The target is a transcriptional regulator of the XRE family from *Conexibacter*, and the chain shown may be only one domain of it. Proteins of this family typically bind DNA through a helix-turn-helix fold.

Target sequence: MPDATPFLRALGRALRERREELGLTQEAVSLRTGVPQRRIWELEAGIGNPTARTLLRLVSGLDMPCSELFTRAERIAALPGAATADGD

The binder is a 65-residue minibinder, a small bundle of helices.

Starting design: SISDEEMERLVQEGLRQAEEKGLSSDSRASVEFVLNFVERNMGAKLSPEQDQFFILLIGELLKAQ

Modelled complex:
């Protein structure tokens, strides 16, 4: 049975990628968005499923359109080992 | 509550209405409008499973433009 985990990992890595481009900590993003810092850490690590509203808050705090989030996630999911880039 | 097919129909209708209002399909405002439209028509917030389906569906539809 296919699992959404690889795609959720790619979404989380897309969020991390953009956050790092902006030079922001997870705490700084939390303060901007109201999303708890632990939640941001979980999503970036591929743990748990985001709600649509949480993603909307995060893309707003990261100054990117939703389409860019998905474009980044698709690129990351297409890379060899992207879904396993947790210390392979 | 609603089926995946009914939710897909609401999402596509929400996107169409957002376009009629002049919202960019790739904007946060457009996606938020669609989310609000779907929840209003359901009379409830999305369940975790419905959130996941919504996210995947929006991603596919925004890619297709």
């Amino acid at each position: 049975m296919p699992d959404a985990t690889p795609f959720l990992r790619a979404l989380g890595r897309a969020l991390r990628e953009r956050r790092e481009e902006l030079g922001l900590t997870q705490e700084a993003v939390s303060l901007r968005t109201g999303v708890p810092q632990r939640r941001i850490w979980e999503l970036e690590a591929g743990i748990g499923n985001p709600t649509a509203r949480t993603l909307l808050r995060l893309v707003s705090g990261l100054d990117m359109p939703c389409s860019e989030l998905f474009t980044r996630a698709e690129r990351i999911a297409a890379l060899p080992g992207a879904a396993t880039a947790d210390g392979d | 509550s609603i089926s995946d097919e009914e939710m897909e129909r609401l999402v596509q209708e929400g996107l169409r209405q957002a376009e009629e209002k002049g919202l960019s399909s790739d904007s946060r405002a457009s996606v938020e409008f669609v989310l609000n439209f779907v929840e209003r028509n359901m009379g409830a917030k999305l369940s975790p499973e419905q959130d996941q389906f919504f996210i995947l569906l929006i991603g596919e539809l925004l890619k297709a433009q």

In the modelled complex, the starting design laid helices 2 and 3 against the target, with the loop before helix 2 touching one edge. In that loop, binder D26 paired backbone to backbone with target C66 and also hydrogen-bonded to S67. Along helix 2, R28 lay against V59 and S60, V31 and E32 covered L56, and L35 rested on A52 and R53. Further along, N36 hydrogen-bonded to R53, and E39 formed a salt bridge with it. From helix 3, F54, I55, L56 and I58 covered a largely nonpolar surface that included A52, L55, F7 and F70, while K63 paired with E74.

Everything here is computed, not measured: the structures are predictions, and the verdicts of better or worse binding derive from how those predicted interfaces score. Whether any of these proteins really binds is unknown. Each design below altered the running best, which at first was the starting design.

### Design 1: E39Q

This substitution replaced the glutamate on helix 2 that formed a salt bridge with target R53. Glutamine is nearly the same size but carries no charge. The change was predicted to be strongly deleterious, and the running best stayed as it was. The model no longer placed the binder with any confidence, so there were no new contacts to read. Losing the negative charge opposite R53 is the likely reason.

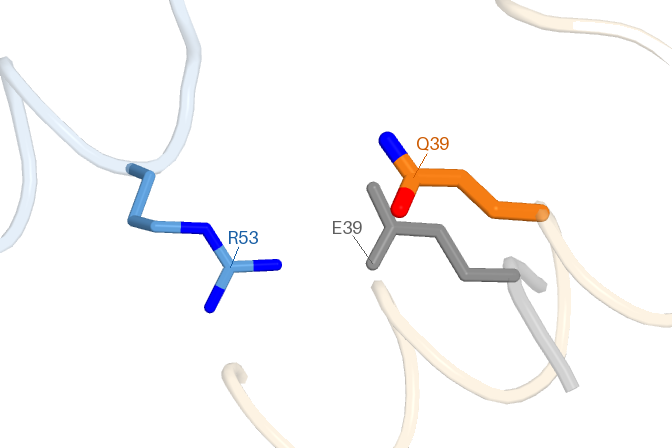
Close-up of E39Q, with the old side chain in gray, the new one in orange and target residue R53 in blue. Throughout, dashed lines are the polar contacts of just the one model drawn; the text counts only contacts that most of the models share.

### Design 2: D26E, F54E and K63M

Three substitutions came together. D26 was the loop residue bonded to C66 and S67, F54 packed against A52 from helix 3, and K63 formed a salt bridge with E74. As a set they were predicted to be strongly deleterious, and none was kept. No reliable arrangement of the complex emerged. Placing a charge where F54 had met A52 may have hurt, but the set cannot show which change mattered.

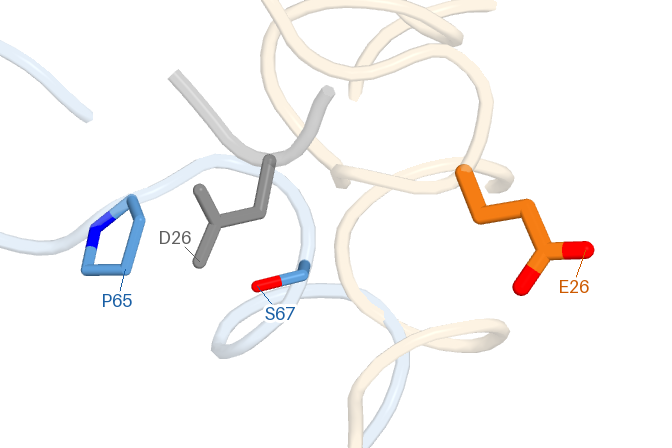
Close-up of D26E laid onto the earlier design's pose, with target residues P65 and S67.

### Design 3: L35K, I55R and G59V

L35 rested on A52 and R53, and I55 was surrounded by P50, A52, L55 and F70. G59, also on helix 3, made only slight contact with F70. The combination was predicted to be strongly deleterious, so the starting design remained the running best. Again the modelled pose was not dependable. Two of the substitutions put positive charges at nonpolar contacts, and L35K did so beside the positively charged R53. That is a plausible cause, though the three effects cannot be separated.

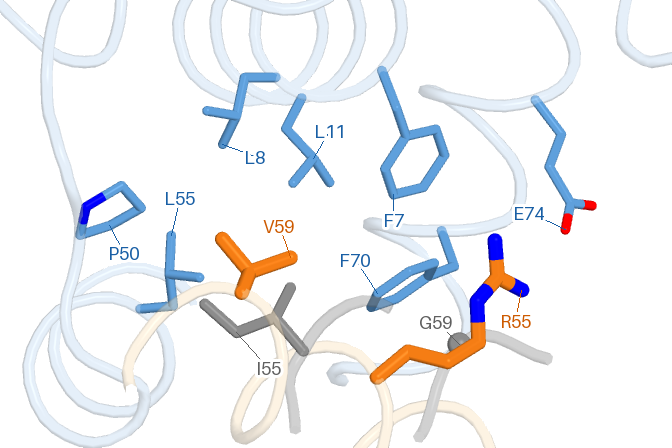
Close-up of I55R and G59V, with target residues F7, L8, L11, P50, L55, F70 and E74.

### Design 4: E32D

E32 sat on helix 2 with its side chain against L56. Aspartate keeps the negative charge on a side chain one carbon shorter. The substitution was predicted to be beneficial, and D32 was carried forward into a new running best. D32 itself made only light contact with R53 and L56. Nearby, the S27 side chain gained hydrogen bonds to the backbone of C66 and S67, while D26 lost its contacts there. This exchange does not clearly explain the gain.

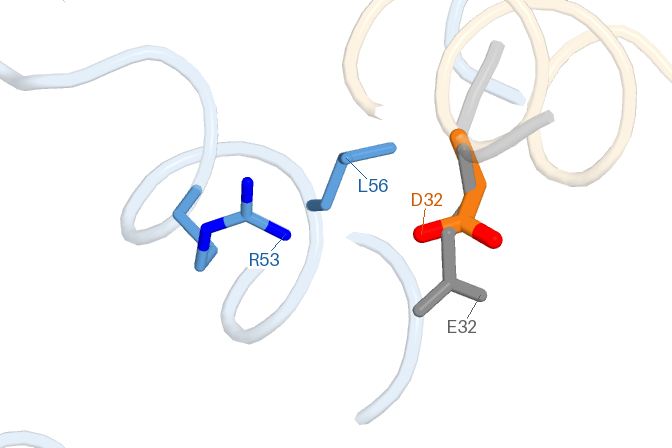
Close-up of E32D, with target residues R53 and L56.

### Design 5: I2V, D26E and L35Q

In the running best, neither I2 nor D26 held a steady contact with the target, whereas L35 still packed on A52 and R53. Together the substitutions were predicted to be strongly deleterious, and the running best did not change. The prediction gave no trustworthy pose. Only L35 had steady contacts to lose, and a polar glutamine suits that nonpolar packing poorly, but this design alone cannot assign the blame.

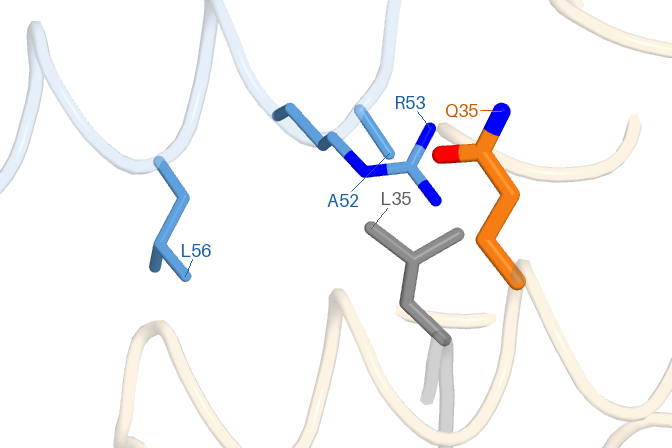
Close-up of L35Q, with target residues A52, R53 and L56.

### Design 6: D26E, R28P and G59Y

D26 still lacked a steady contact, R28 at the start of helix 2 lay against V59, S60 and C66, and G59 only grazed F70. The set was predicted to be neutral, and it was not adopted. E26 paired with the backbone of C66, hydrogen-bonded to S67 and packed on P65 and S67. P28 kept V59 and S60, while Y59 covered F7 and F70 and reached E74 with a hydrogen bond. The S27 side chain, however, lost its bonds to C66 and S67, which may have offset these gains.

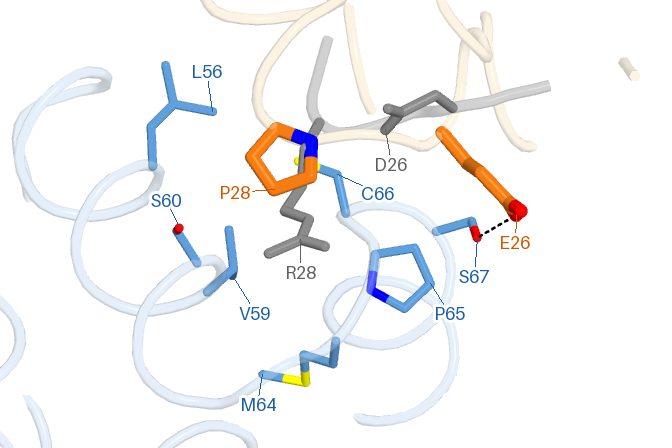
Close-up of R28P and D26E, with target residues L56, V59, S60, M64, P65, C66 and S67.

### Design 7: S27Q, R28P and G59Y

Two substitutions returned, now joined by S27Q. S27 hydrogen-bonded to C66 and S67, R28 packed on V59, S60 and C66, and G59 had little contact. This set was predicted to be beneficial, and Q27, P28 and Y59 all entered the running best. Q27 touched C66 only lightly, and P28 rested on S60. Y59 made the same contacts with F7, F70 and E74 as in the previous design. D26 recovered its backbone pairing with C66, and its side chain bonded to the backbone of C66 and S67. Those polar contacts may have helped, but the credit belongs to the set.

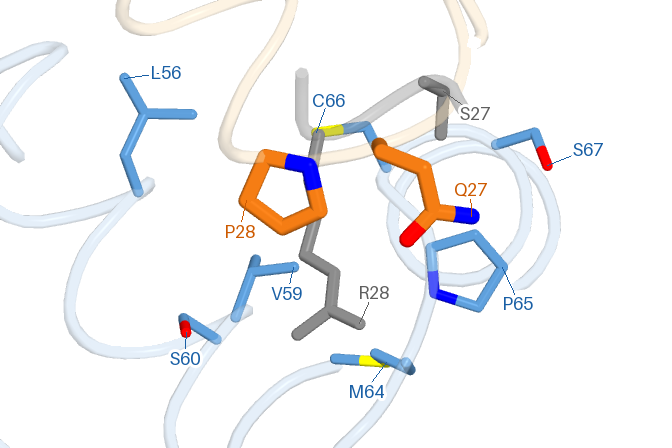
Close-up of R28P and S27Q, with target residues L56, V59, S60, M64, P65, C66 and S67.

### Design 8: L35Q

Here the leucine on A52 and R53 was replaced alone. The substitution was predicted to be strongly deleterious, leaving the running best in place. With glutamine there, the complex could not be modelled with confidence. The likely reason is that a polar side chain replaced a nonpolar one at a packed contact.

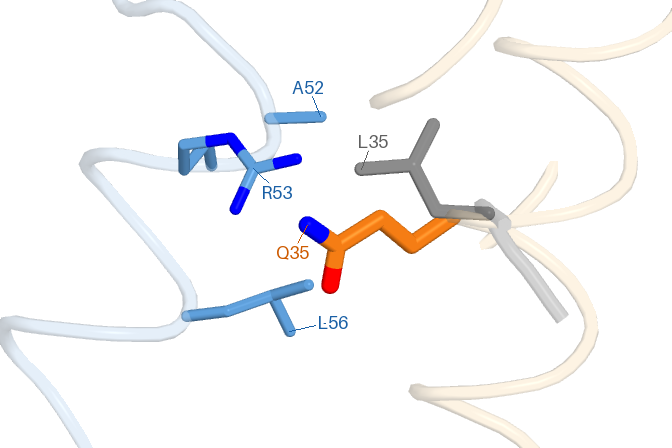
Close-up of L35Q, with target residues A52, R53 and L56.

### Design 9: Y59V

Y59 packed on F7, F70 and E74 and hydrogen-bonded to E74. Valine is smaller and has no polar group. Its prediction was strongly deleterious, and Y59 was retained. V59 still covered F7 and F70 but lost E74 altogether, and D26 lost a side-chain bond to the backbone of C66. The missing hydrogen bond to E74 probably contributed.

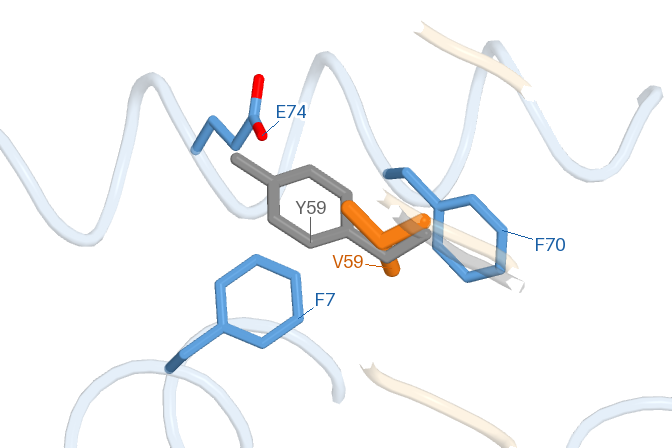
Close-up of Y59V, with target residues F7, F70 and E74.

### Design 10: Y59N

The same tyrosine was next replaced by asparagine, which is small but polar. This was predicted to be neutral, and the running best kept Y59. N59 still packed on F7 and F70 and still hydrogen-bonded to E74. Elsewhere, P28 gained V59 and D51 gained A52, but L35 lost A52 and the binder's E60 came close to the like-charged E74. Retaining a polar partner for E74 may be why asparagine was tolerated.

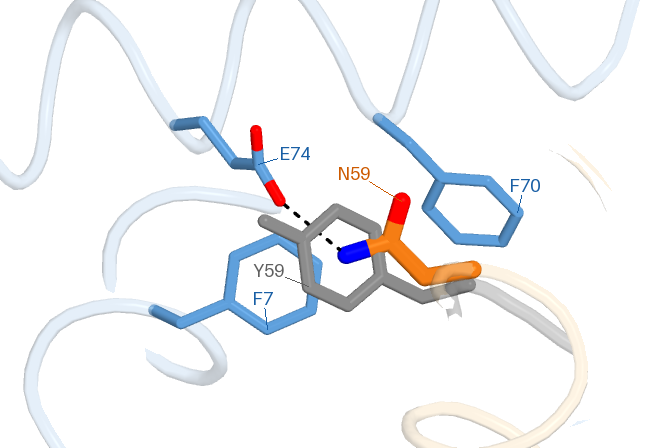
Close-up of Y59N, with target residues F7, F70 and E74.

### Design 11: D26S, Q27I and D51H

D26 was bonded to C66 and S67 and packed on P65. Q27 made slight contact with C66, and D51, at the start of helix 3, packed on T51 and bonded to the backbone of A52. The three substitutions were predicted to be strongly deleterious together, and none was carried forward. The interface was not modelled reliably. Two negative charges were removed, but the set does not reveal whether that was the cause.

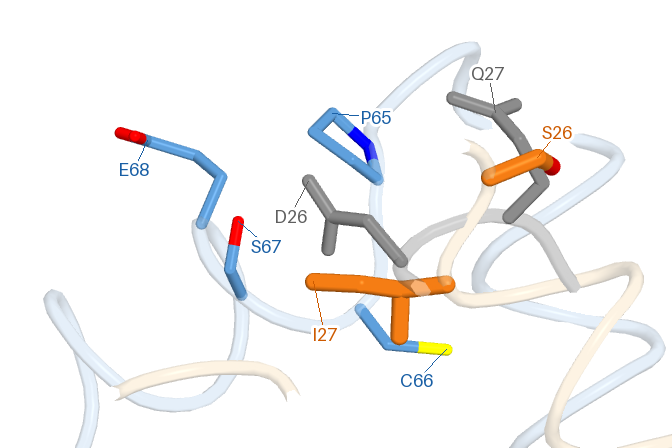
Close-up of D26S and Q27I laid onto the earlier design's pose, with target residues P65, C66, S67 and E68.

### Design 12: I58L, Y59F and L62A

All three positions lie on helix 3 and faced F70; Y59 also met F7 and E74. The combination was predicted to be strongly deleterious, so the running best was unchanged. L58 still packed on F70, and F59 kept its packing but lost the hydrogen bond to E74. A62 hardly reached F70. D26 lost its side-chain bonds to the backbone of C66 and S67, and D32 lost a salt bridge with R53. The smaller side chain at 62 and the missing hydroxyl at 59 are both plausible contributors.

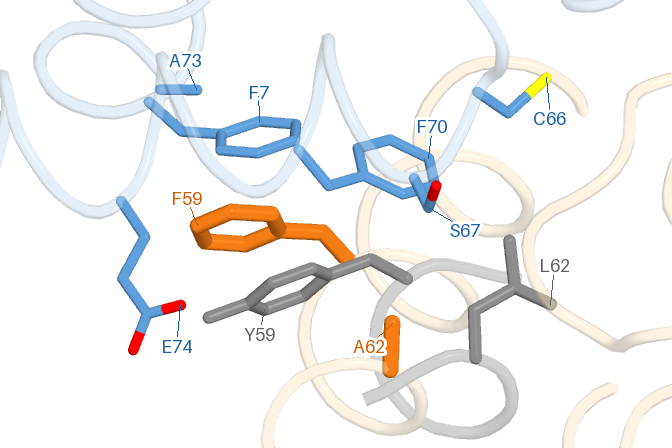
Close-up of Y59F and L62A, with target residues F7, C66, S67, F70, A73 and E74.

### Design 13: Q27F, L35S and L62W

Q27 touched C66 lightly, L35 packed on A52 and R53, and L62 packed on F70. This trio was predicted to be strongly deleterious, and the running best stood. No believable pose resulted. Serine is too small and polar to replace leucine's packing, which may be part of the reason, although two bulky aromatic residues arrived at the same time.

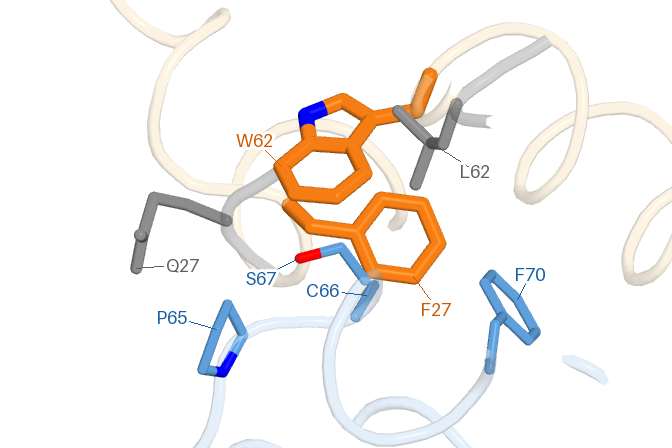
Close-up of L62W and Q27F laid onto the earlier design's pose, with target residues P65, C66, S67 and F70.

### Design 14: D51H

D51 packed on T51, and its side chain bonded to the backbone of A52. Tested singly, histidine was predicted to be deleterious, though not severely so, and D51 stayed. H51 kept both contacts and added packing on A52, so its own contacts do not explain the decline. The salt bridge between D32 and target R53 disappeared, which may account for some of it.

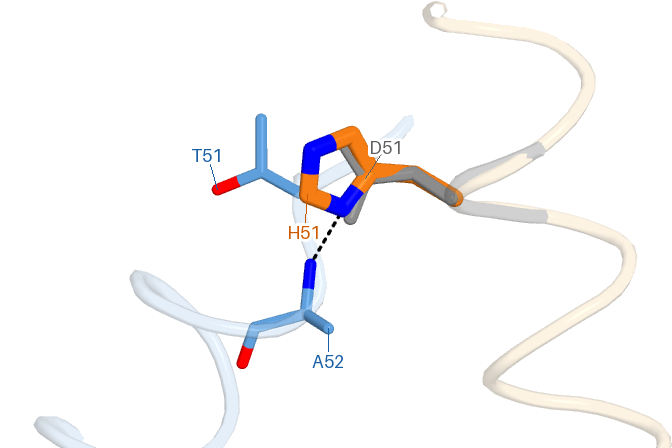
Close-up of D51H, with target residues T51 and A52.

### Design 15: L35V

Valine is nonpolar like leucine, but smaller. L35 had packed on A52 and R53. The substitution was nonetheless predicted to be strongly deleterious, and leucine was retained. V35 kept R53 but lost A52, and V31 lost C66, while the binder's F53 gained contact with target M1. The shorter side chain probably filled the space less well.

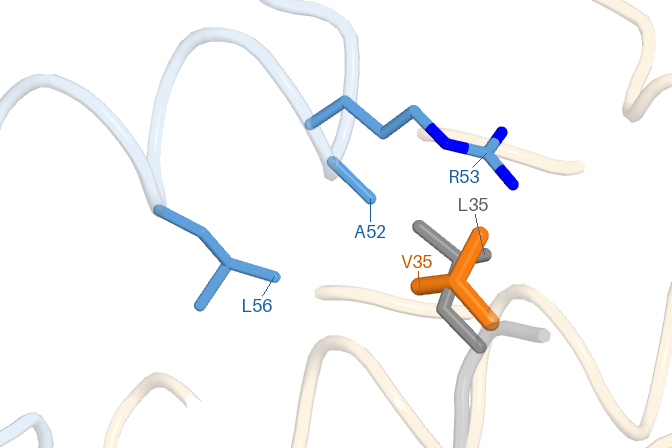
Close-up of L35V, with target residues A52, R53 and L56.

### Design 16: S24K, D26E and V34A

S24 and V34 had no steady contact with the target. D26 paired with the backbone of C66, bonded through its side chain to C66 and S67, and packed on P65 and S67. Together the substitutions were predicted to be beneficial, and K24, E26 and A34 joined the running best. K24 and A34 still made no steady contact. E26 kept the backbone pairing and P65 but lost its side-chain bonds, while L62 gained packing on C66. The contacts do not account for the improvement.

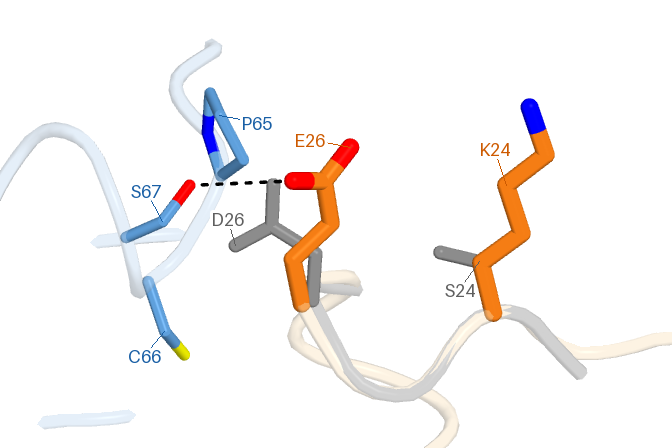
Close-up of D26E and S24K, with target residues P65, C66 and S67.

### Design 17: E39H

E39 still held its salt bridge with R53. Histidine is polar but lacks glutamate's negative charge. The change was predicted to be strongly deleterious, so E39 was kept. The binder's placement became uncertain once more, consistent with R53 needing an acidic partner.

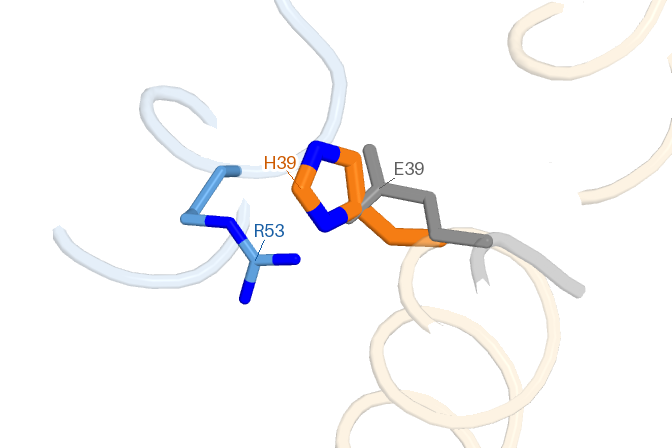
Close-up of E39H laid onto the earlier design's pose, with target residue R53.

### The final design

The last running best was therefore the design that introduced K24, E26 and A34, on top of D32, Q27, P28 and Y59. It was predicted to be far better than the starting design.

Final design: SISDEEMERLVQEGLRQAEEKGLKSEQPASVDFALNFVERNMGAKLSPEQDQFFILLIYELLKAQ

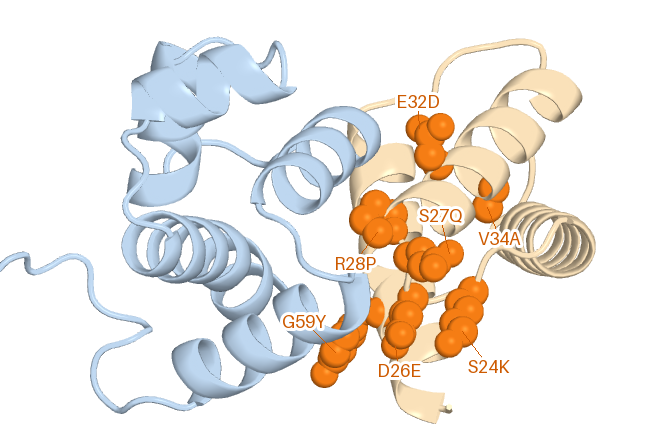
The whole final complex, with the target in pale blue, the binder in pale orange and the side chains that differ from the start as orange spheres.

### What this target wants from a binder

The predictions favor an acid facing target R53. Binder E39 carried that role, and neither glutamine nor histidine could replace it. D32 also formed a salt bridge with R53 in the final model, and aspartate was preferred to glutamate there. Position 51 favored aspartate over histidine, though its own contacts did not show why.

Position 35 calls for leucine. Glutamine and valine each failed alone, so both nonpolar character and size seem to matter. Lysine and serine also appeared in failed sets, but were never isolated.

Helix 3 should cover the nonpolar surface around A4, F7, A52, L55 and F70, the work of F54, I55, L56, I58 and L62. Charges at 54 or 55 and a small residue at 62 look risky, though each was tested only in company. At 59, a side chain that both packs on F7 and F70 and hydrogen-bonds to E74 is favored: tyrosine and asparagine fared alike, while valine did poorly.

At the loop edge, pairing with the backbone of C66 recurred in the better designs, though not in all of them. Both aspartate and glutamate were workable at 26. Proline at 28 and glutamine at 27 belonged to a successful set, so their separate worth remains open, as does that of K24 and A34, which had no steady contact with the target.